Engineer: The target is an FeS cluster biogenesis domain-containing protein from Bombilactobacillus mellifer: MTGQLFFRPEVAQRIQKAQKPGCVLVLDFEDGSGPFNQQALSCSFDVNFSLLVVPVQSVTTAYPLVVTSNLGPVYTKNNTKLYLDSTIVFQQPPHTRTIRMQNDSGMISGNIPLRVIKTAAKPD

The starting minibinder is: SSELAEEYREAYEEFERLVVEDAPDEEIEAVVDVAIRLLEELLEQAPPEDRKTRRYYYRRLMFMKMIRRIVRKRMRRRRRRRRRSGQ

Here is the predicted structure of the unmutated complex.
């Protein structure tokens, strides 16, 4: 069954190794907002997405959309839906550690990070 | 001004609603154009010394221009598909 996101085996294995009980997968459209934004304002504007493995209690209203994948539900921002007119495929090209993201319109990003977010200190 | 900032927030919320509801791309593009114009005005009016506010609006403007390109590319692809499929 083809979901809205598809993680090729190499990427799926990396995500599954990073998964822990109580964690969920987030696809973060890096628009300069949200709780996991690492971009300094002086950095490049080219990094558009990150894959995050985070504790479920850390998922905020910034990620209201839940999409389907071969790894189960993935939380994301509303504006990600612009790319979902076809399945988004995540793959790791041979001999690389990079994760590419593409759909039927072509490549969306040539290298997105997979970040594992530790259990944060208590929220304030 | 605070009124322009509120208008931008409303335009952005409308953009997100239209995307989630799968509105026609033409409607999405129109709202994105409104958001871009509002951001350009916000940058023009922002005090030069308020570097945080200026950087925020500049990043939002670049982001919304990227969104406009994505929407326009999708519109062109969908028009080609309709012609080929006879729809």
């Amino acid at each position: 069954m083809t979901g809205q996101l598809f993680f090729r085996p190499e990427v799926a294995q990396r995500i599954q190794k990073a998964q822990k009980p109580g964690c969920v997968l987030v696809l973060d459209f890096e628009d300069g907002s949200g709780p996991f934004n690492q971009q300094a304002l002086s950095c490049s504007f080219d990094v558009n997405f990150s894959l995050l493995v985070v504790p479920v209690q850390s998922v905020t209203t910034a990620y209201p959309l839940v999409v389907t994948s071969n790894l189960g539900p993935v939380y994301t921002k509303n504006n990600t839906k612009l790319y979902l007119d076809s399945t988004i495929v995540f793959q790791q090209p041979p001999h690389t550690r990079t994760i590419r993201m593409q759909n039927d319109s072509g490549m969306i990003s040539g290298n997105i990070p997979l970040r594992v977010i530790k259990t944060a200190a208590k929220p304030d | 001004s605070s009124e322009l900032a509120e208008e931008y927030r409303e335009a952005y919320e409308e953009f997100e609603r239209l995307v989630v509801e799968d509105a026609p791309d033409e409607e999405i593009e129109a709202v994105v154009d409104v958001a871009i114009r509002l951001l350009e005005e916000l940058l023009e009016q922002a005090p030069p010394e308020d570097r945080k506010t200026r950087r925020y609006y500049y990043r939002r403007l670049m982001f919304m221009k990227m969104i406009r390109r994505i929407v326009r590319k999708r519109m062109r692809r969908r028009r080609r598909r309709r012609r080929r499929s006879g729809q």

Where do they meet?

Analyst: The binder's first and third helices cover the target's strand residue Phe29 and helical residues Asn78, Asn79, Lys81, Leu82 and Tyr83. Target loops add Asp31, Phe45, Asp85 and Ser105. Every structure and outcome here comes from a prediction model, with nothing measured.

Engineer: The opening round changes the binder by Tyr12Phe, Arg59Lys and Arg74Lys. The old residues hydrogen-bond to target Asn79, Gln39 and the Leu82 backbone, respectively. What happens?

Analyst: Binding is about as likely by the model, so the start remains the working design. Phe12 loses its contact and Lys59 only grazes target Phe45, while Lys74 keeps the backbone bond. The lost bonds seem dispensable here.

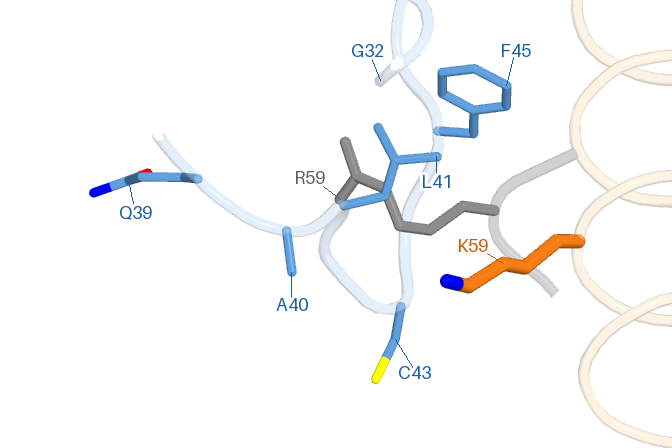
Arg59Lys near target Gln39, Leu41 and Phe45, with the old side chain gray, the new one orange and target residues blue. These views use one predicted model apiece and draw its polar contacts as dashes; the text goes by what most predictions agree on, which may be fewer bonds.

Engineer: Next come Val19Phe and Arg78His. Val19 rests against target Lys81 and Leu82, and Arg78 brushes target Asp85.

Analyst: The model finds this variant far less likely to bind and cannot place it reliably. A ring may be too bulky at 19, but either change could be responsible.

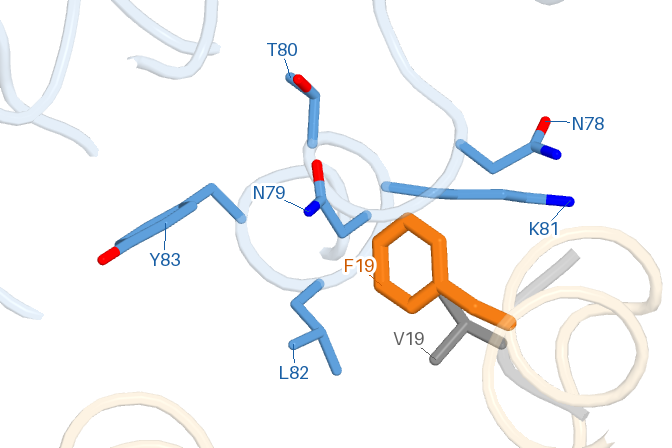
Val19Phe laid onto the earlier design's pose, near target Lys81 and Leu82.

Engineer: What about Tyr58Phe, Arg78Glu and Arg81Ser? Tyr58 lies against target Phe45, while the arginines skim target Asp85 and Asp104, respectively.

Analyst: Predicted binding becomes less likely. Phe58 moves to target Cys43, and the other two make no lasting contact. Losing positive charge beside target aspartates may be the cost.

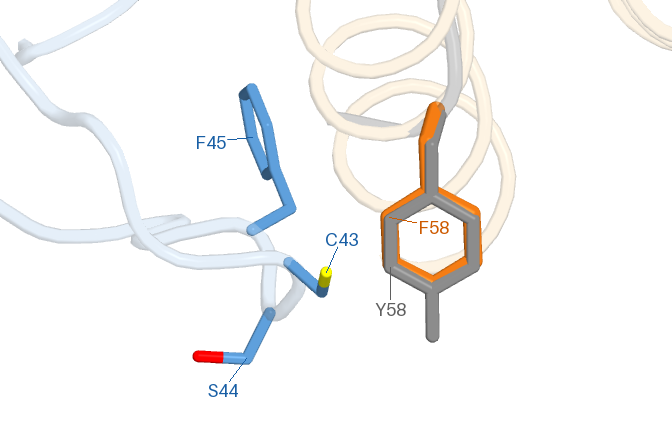
Tyr58Phe near target Cys43 and Phe45, with the old binder laid onto the new pose.

Engineer: And Glu16Asp alone? In the first helix, Glu16 just brushes target Asn78 and Asn79.

Analyst: That is more likely to bind, by the model, and becomes the working design. Asp16 hydrogen-bonds to target Asn78. The shorter side chain probably holds its carboxylate at a better distance from the amide.

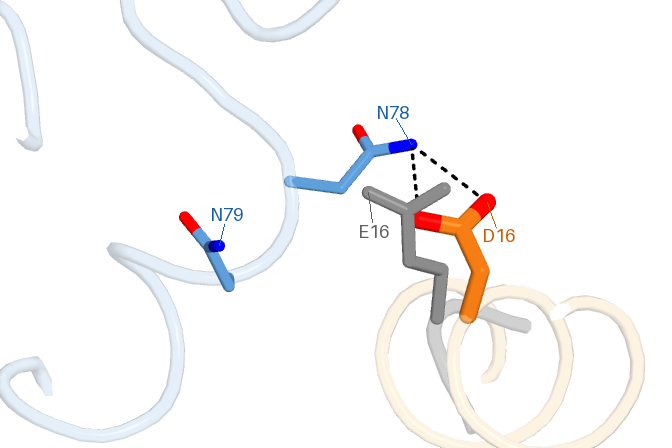
Glu16Asp beside target Asn78 and Asn79.

Engineer: Then Arg55Tyr and Ile67Val, in the third helix. Arg55 grazes target Ser42, and Ile67 sits against target Phe29 and Leu82.

Analyst: Modelled chances of binding fall sharply, and no dependable placement emerges. Valine may be too short to reach that hydrophobic patch, though the tyrosine could also be at fault.

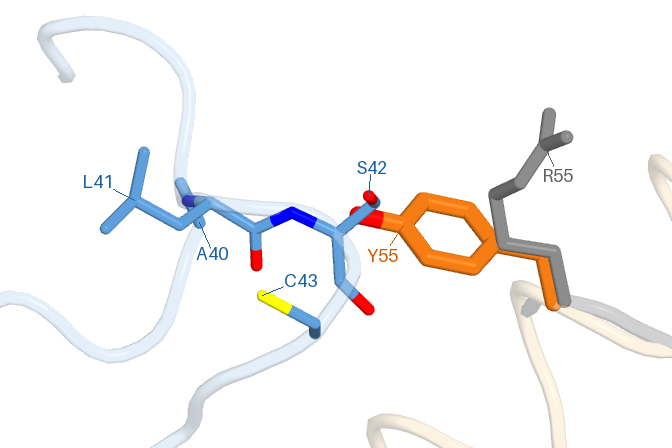
Arg55Tyr laid onto the earlier design's pose, near target Leu41 and Ser42.

Engineer: Suppose Arg55Ala comes with Ile70Val, where the isoleucine touches target Leu82 and Tyr83?

Analyst: The model rates the pair more likely to bind, and both carry forward. Ala55 has no regular partner, and Val70 keeps target Tyr83. A smaller residue may fit better at 70, but the contacts show no obvious gain.

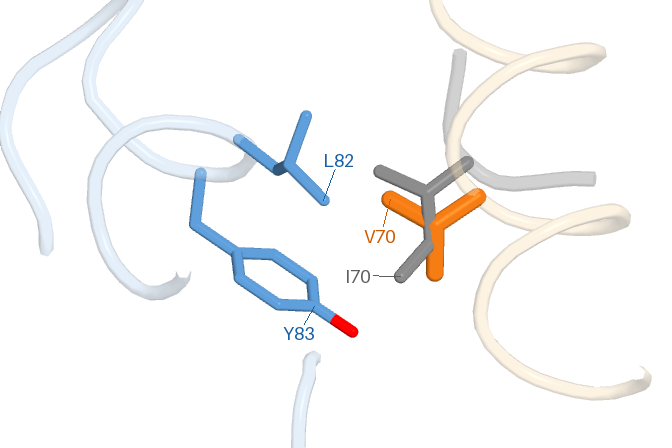
Ile70Val beside target Leu82 and Tyr83.

Engineer: Now Val20Ala, Met66Ile and Ile67Met. Val20 touches target Asn78 and bonds through its backbone to target Lys81. Both 66 and 67 meet target Phe29, with Met66 also on Val47 and Ile67 on Leu82.

Analyst: Binding is predicted to be more likely, so all three join the working design. Ala20 preserves its contacts, Ile66 keeps target Val47, and Met67 keeps target Phe29. Binder Arg74 gains a salt bridge to target Asp85. The hydrophobic residues may nest better, though no single change can take credit.

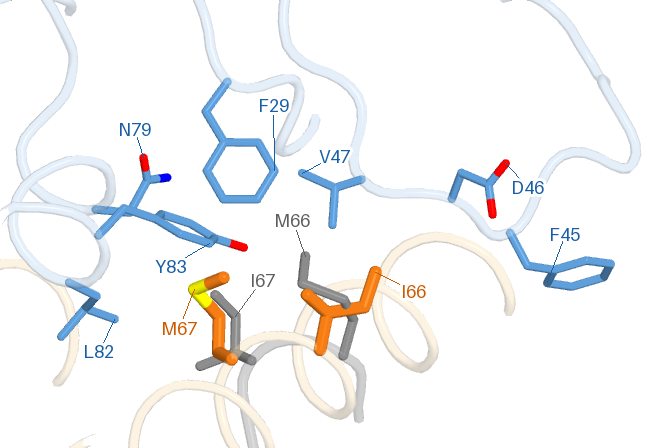
Met66Ile and Ile67Met near target Phe29, Val47 and Leu82.

Engineer: How about Asp16Phe, Ala55Ile and Lys73Arg? Asp16 bonds to target Asn78, Ala55 skims target Leu41, and Lys73 bonds to the target's Ser105 backbone.

Analyst: This one is less likely to bind, in the model's view. Both hydrogen bonds vanish, plausibly explaining the drop. Phe16 only grazes target Asn79, Arg73 brushes Ser105, and Ile55 has no partner.

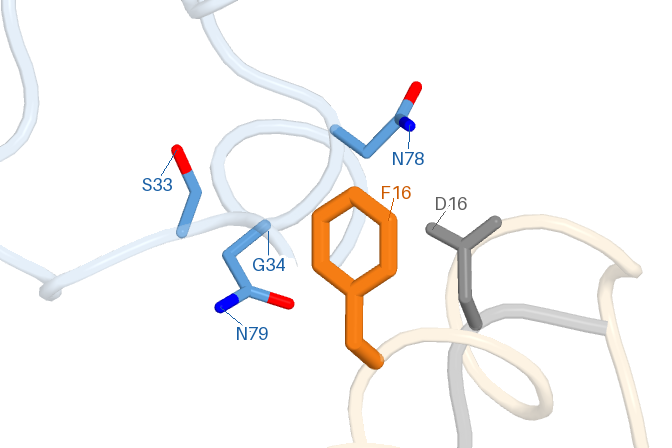
Asp16Phe near target Asn78 and Asn79.

Engineer: Does Tyr58Met alone matter, given that the tyrosine lies against target Phe45?

Analyst: The predicted likelihood of binding is essentially unchanged, and Tyr58 stays. Met58 makes no consistent contact, suggesting that this ring pairing contributes little.

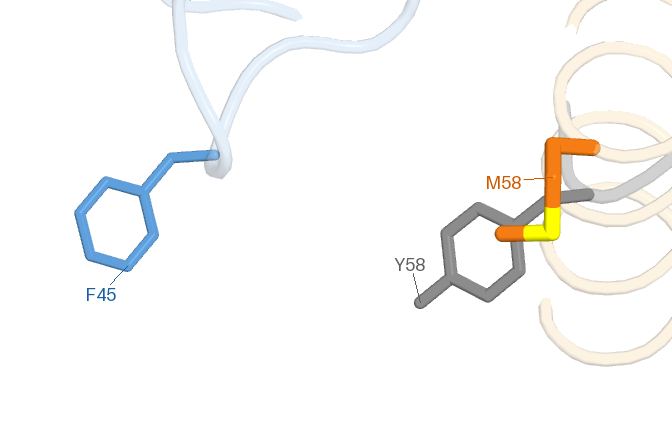
Tyr58Met beside target Phe45.

Engineer: Next are Ser1Met, Phe15Trp and Lys73Ala. Ser1 is free of the target, Phe15 meets target Asn79 and Leu82, and Lys73 holds the target's Ser105 backbone.

Analyst: By the model, binding is much less likely. Met1 stays free, Trp15 keeps Asn79 but loses Leu82, and Ala73 loses its bond. An oversized ring, the missing lysine, or both could explain it.

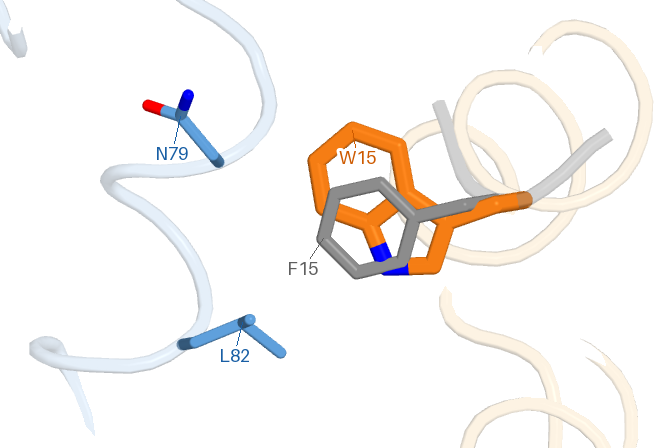
Phe15Trp beside target Asn79 and Leu82.

Engineer: What of Ala55Ile with Phe63Tyr and Arg77Phe? Ala55 skims target Leu41, and Phe63 touches target Phe29, Asp31 and Asn79. Arg77 forms a salt bridge with target Asp85 and a hydrogen bond with Ser105.

Analyst: The combination is more likely to bind, by the model, and becomes the working design. Tyr63 keeps Phe29 and Asp31 while hydrogen-bonding to Asn79. Phe77 settles against target Asp104 and Ser105, and Ile55 has no steady partner. Binder Arg59 and Arg74 gain bonds to the target backbone at Ser44 and Lys81. Tyrosine plausibly suits a spot that is part oily and part polar, but its effect is not isolated.

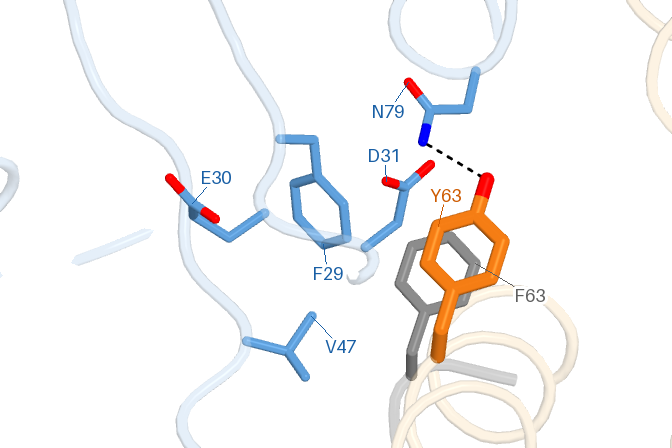
Phe63Tyr among target Phe29, Asp31 and Asn79.

Engineer: Then Phe15Met and Arg60Ser. Phe15 rests on target Leu82, and Arg60 grips target Asp31 by a salt bridge and a backbone hydrogen bond.

Analyst: The computed prospect of binding drops steeply. Met15 merely brushes target Asn79, and Ser60 lets go of Asp31. A hydrophobic contact and a charge pair disappear together, so either may matter.

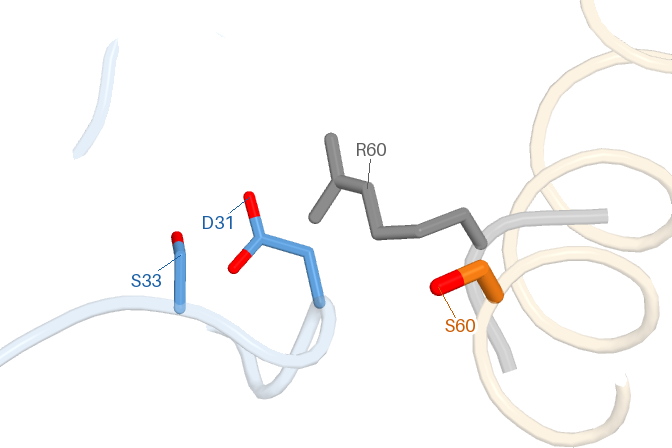
Arg60Ser near target Asp31 and Ser33.

Engineer: Consider Ala20Val, Arg51Leu and Arg74Lys. Ala20 meets target Asn78 and Lys81, and Arg51 has no partner. Arg74 bonds to the target's Lys81 backbone and touches Leu82 and Asp85.

Analyst: The model makes this less likely to bind. Val20 keeps the same contacts, Leu51 stays free, and Lys74 trades the backbone bond for a salt bridge to Asp85. Lys74 was tolerated in the opening round, so the cause is uncertain.

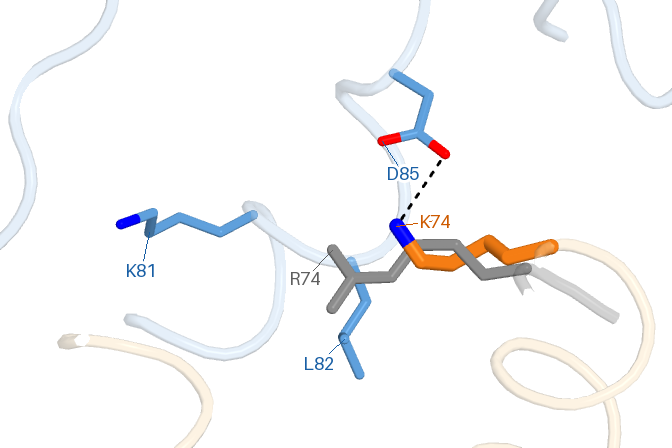
Arg74Lys beside target Lys81, Leu82 and Asp85.

Engineer: And Val70Phe by itself, where valine sits against target Leu82 and Tyr83?

Analyst: It is far less likely to bind, the model predicts. Phe70 keeps both and also reaches target Asn103, Ser105 and Ile108. However, binder Phe15 loses target Leu82, and binder Asp16 loses target Asn78. The ring probably levers the first helix away, outweighing its added contacts.

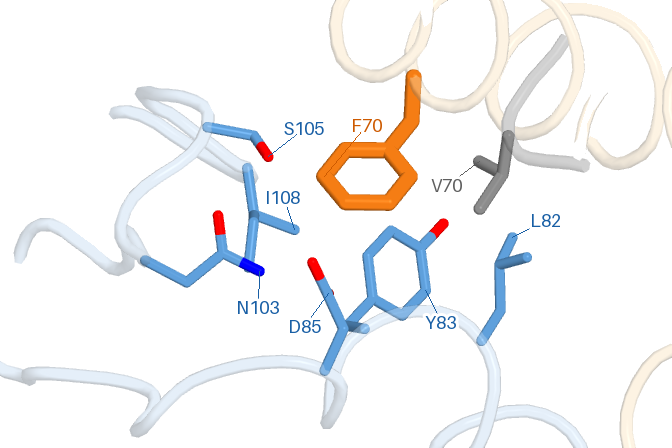
Val70Phe among target Leu82, Tyr83, Asn103, Ser105 and Ile108.

Engineer: What about Val19His, Arg59His and Arg78Thr? Val19 touches target Asn78 and Leu82, Arg59 meets target Ser44 and Phe45, and Arg78 pairs with target Asp85.

Analyst: Binding looks much less likely to the model, which finds no trustworthy arrangement. Crowding at 19 or the loss of either arginine could be responsible.

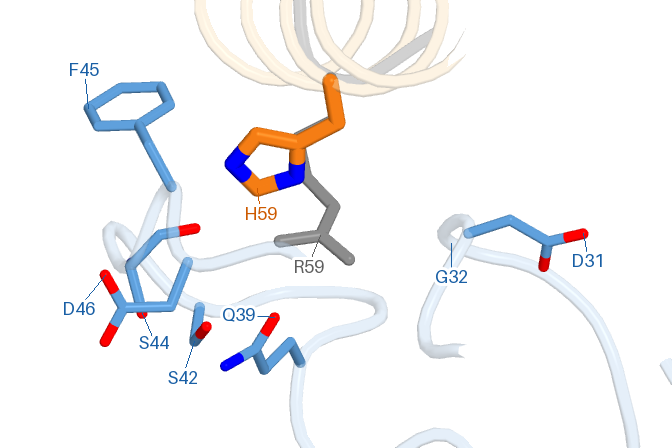
Arg59His laid onto the earlier design's pose, near target Ser44 and Phe45.

Engineer: Now Phe15Asp, Val19Lys and Ile55Gln. Phe15 and Val19 share target Leu82, Val19 also meets target Asn78, and Ile55 is free.

Analyst: The modelled likelihood of binding falls a long way, and the binder shifts. Asp15 only grazes target Asn79, Lys19 keeps its neighbours and bonds to target Asn79 and Lys81, and Gln55 meets target Leu41. Charged groups probably make poor cover for the oily Leu82.

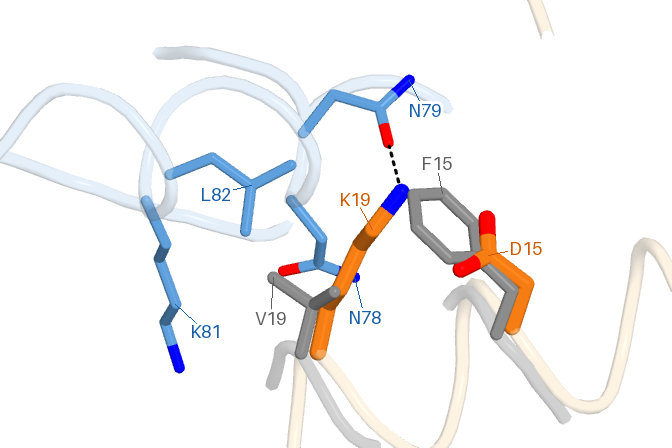
Val19Lys and Phe15Asp near target Asn78, Asn79, Lys81 and Leu82.

Engineer: And Asp22Glu, Ile55Met and Val70Ile? Asp22, in a loop, pairs with target Lys81. Ile55 is free, and Val70 touches target Leu82 and Tyr83.

Analyst: That design is less likely to bind, by the model. Glu22 keeps the salt bridge, Met55 stays free, and Ile70 loses Leu82. This fits a preference for valine at 70, without proving it.

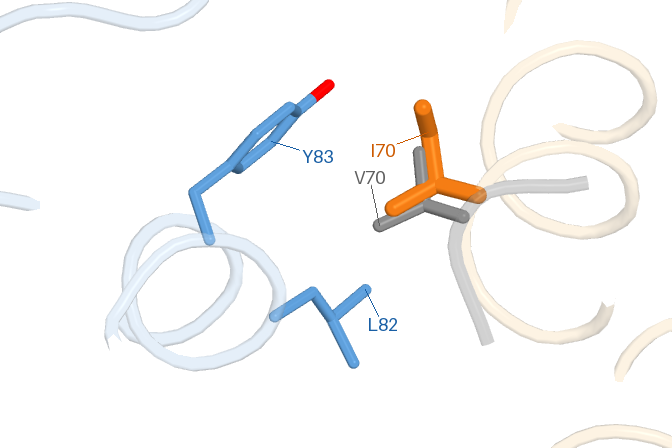
Val70Ile beside target Leu82 and Tyr83.

Engineer: Which design comes out best overall?

Analyst: The one carrying Glu16Asp, Val20Ala, Arg55Ile, Phe63Tyr, Met66Ile, Ile67Met, Ile70Val and Arg77Phe. The model is confident in its interface and finds it far more likely to bind than the start. Its sequence is: SSELAEEYREAYEEFDRLVAEDAPDEEIEAVVDVAIRLLEELLEQAPPEDRKTRIYYYRRLMYMKIMRRVVRKRMRFRRRRRRRSGQ

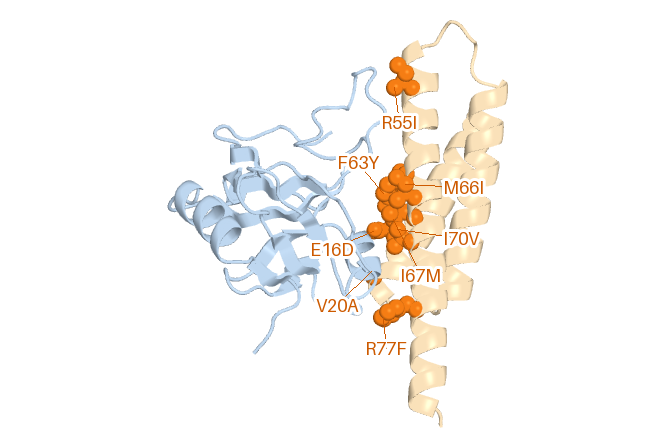
The final complex, with the target pale blue, the binder pale orange and side chains that differ from the start as orange spheres.

Engineer: So what does this target want from a binder?

Analyst: The predictions favor closely fitted hydrophobic side chains at the centre. Binder Phe15, Val19 and Val70 cover target Leu82, Tyr63 and Met67 cover target Phe29, and Ile66 meets target Val47. Tyr63 also offers a hydroxyl to target Asn79.

Around these, they favor a short acid at binder position 16 for target Asn78. The best design also uses Ala20 and Asp22 for target Lys81, Arg60 for target Asp31, and Lys73 and Phe77 for target Ser105. Its Arg74, Arg78 and Arg81 gather around target Asp85. Binder position 58 tolerates losing its ring, and 55 contributes little direct contact.

The clearest thing to avoid is a bulky ring at 70. The predictions also disfavor replacing binder Phe15 or Val19, or removing positive charge at 60, 73 or 78, although those changes always come with others.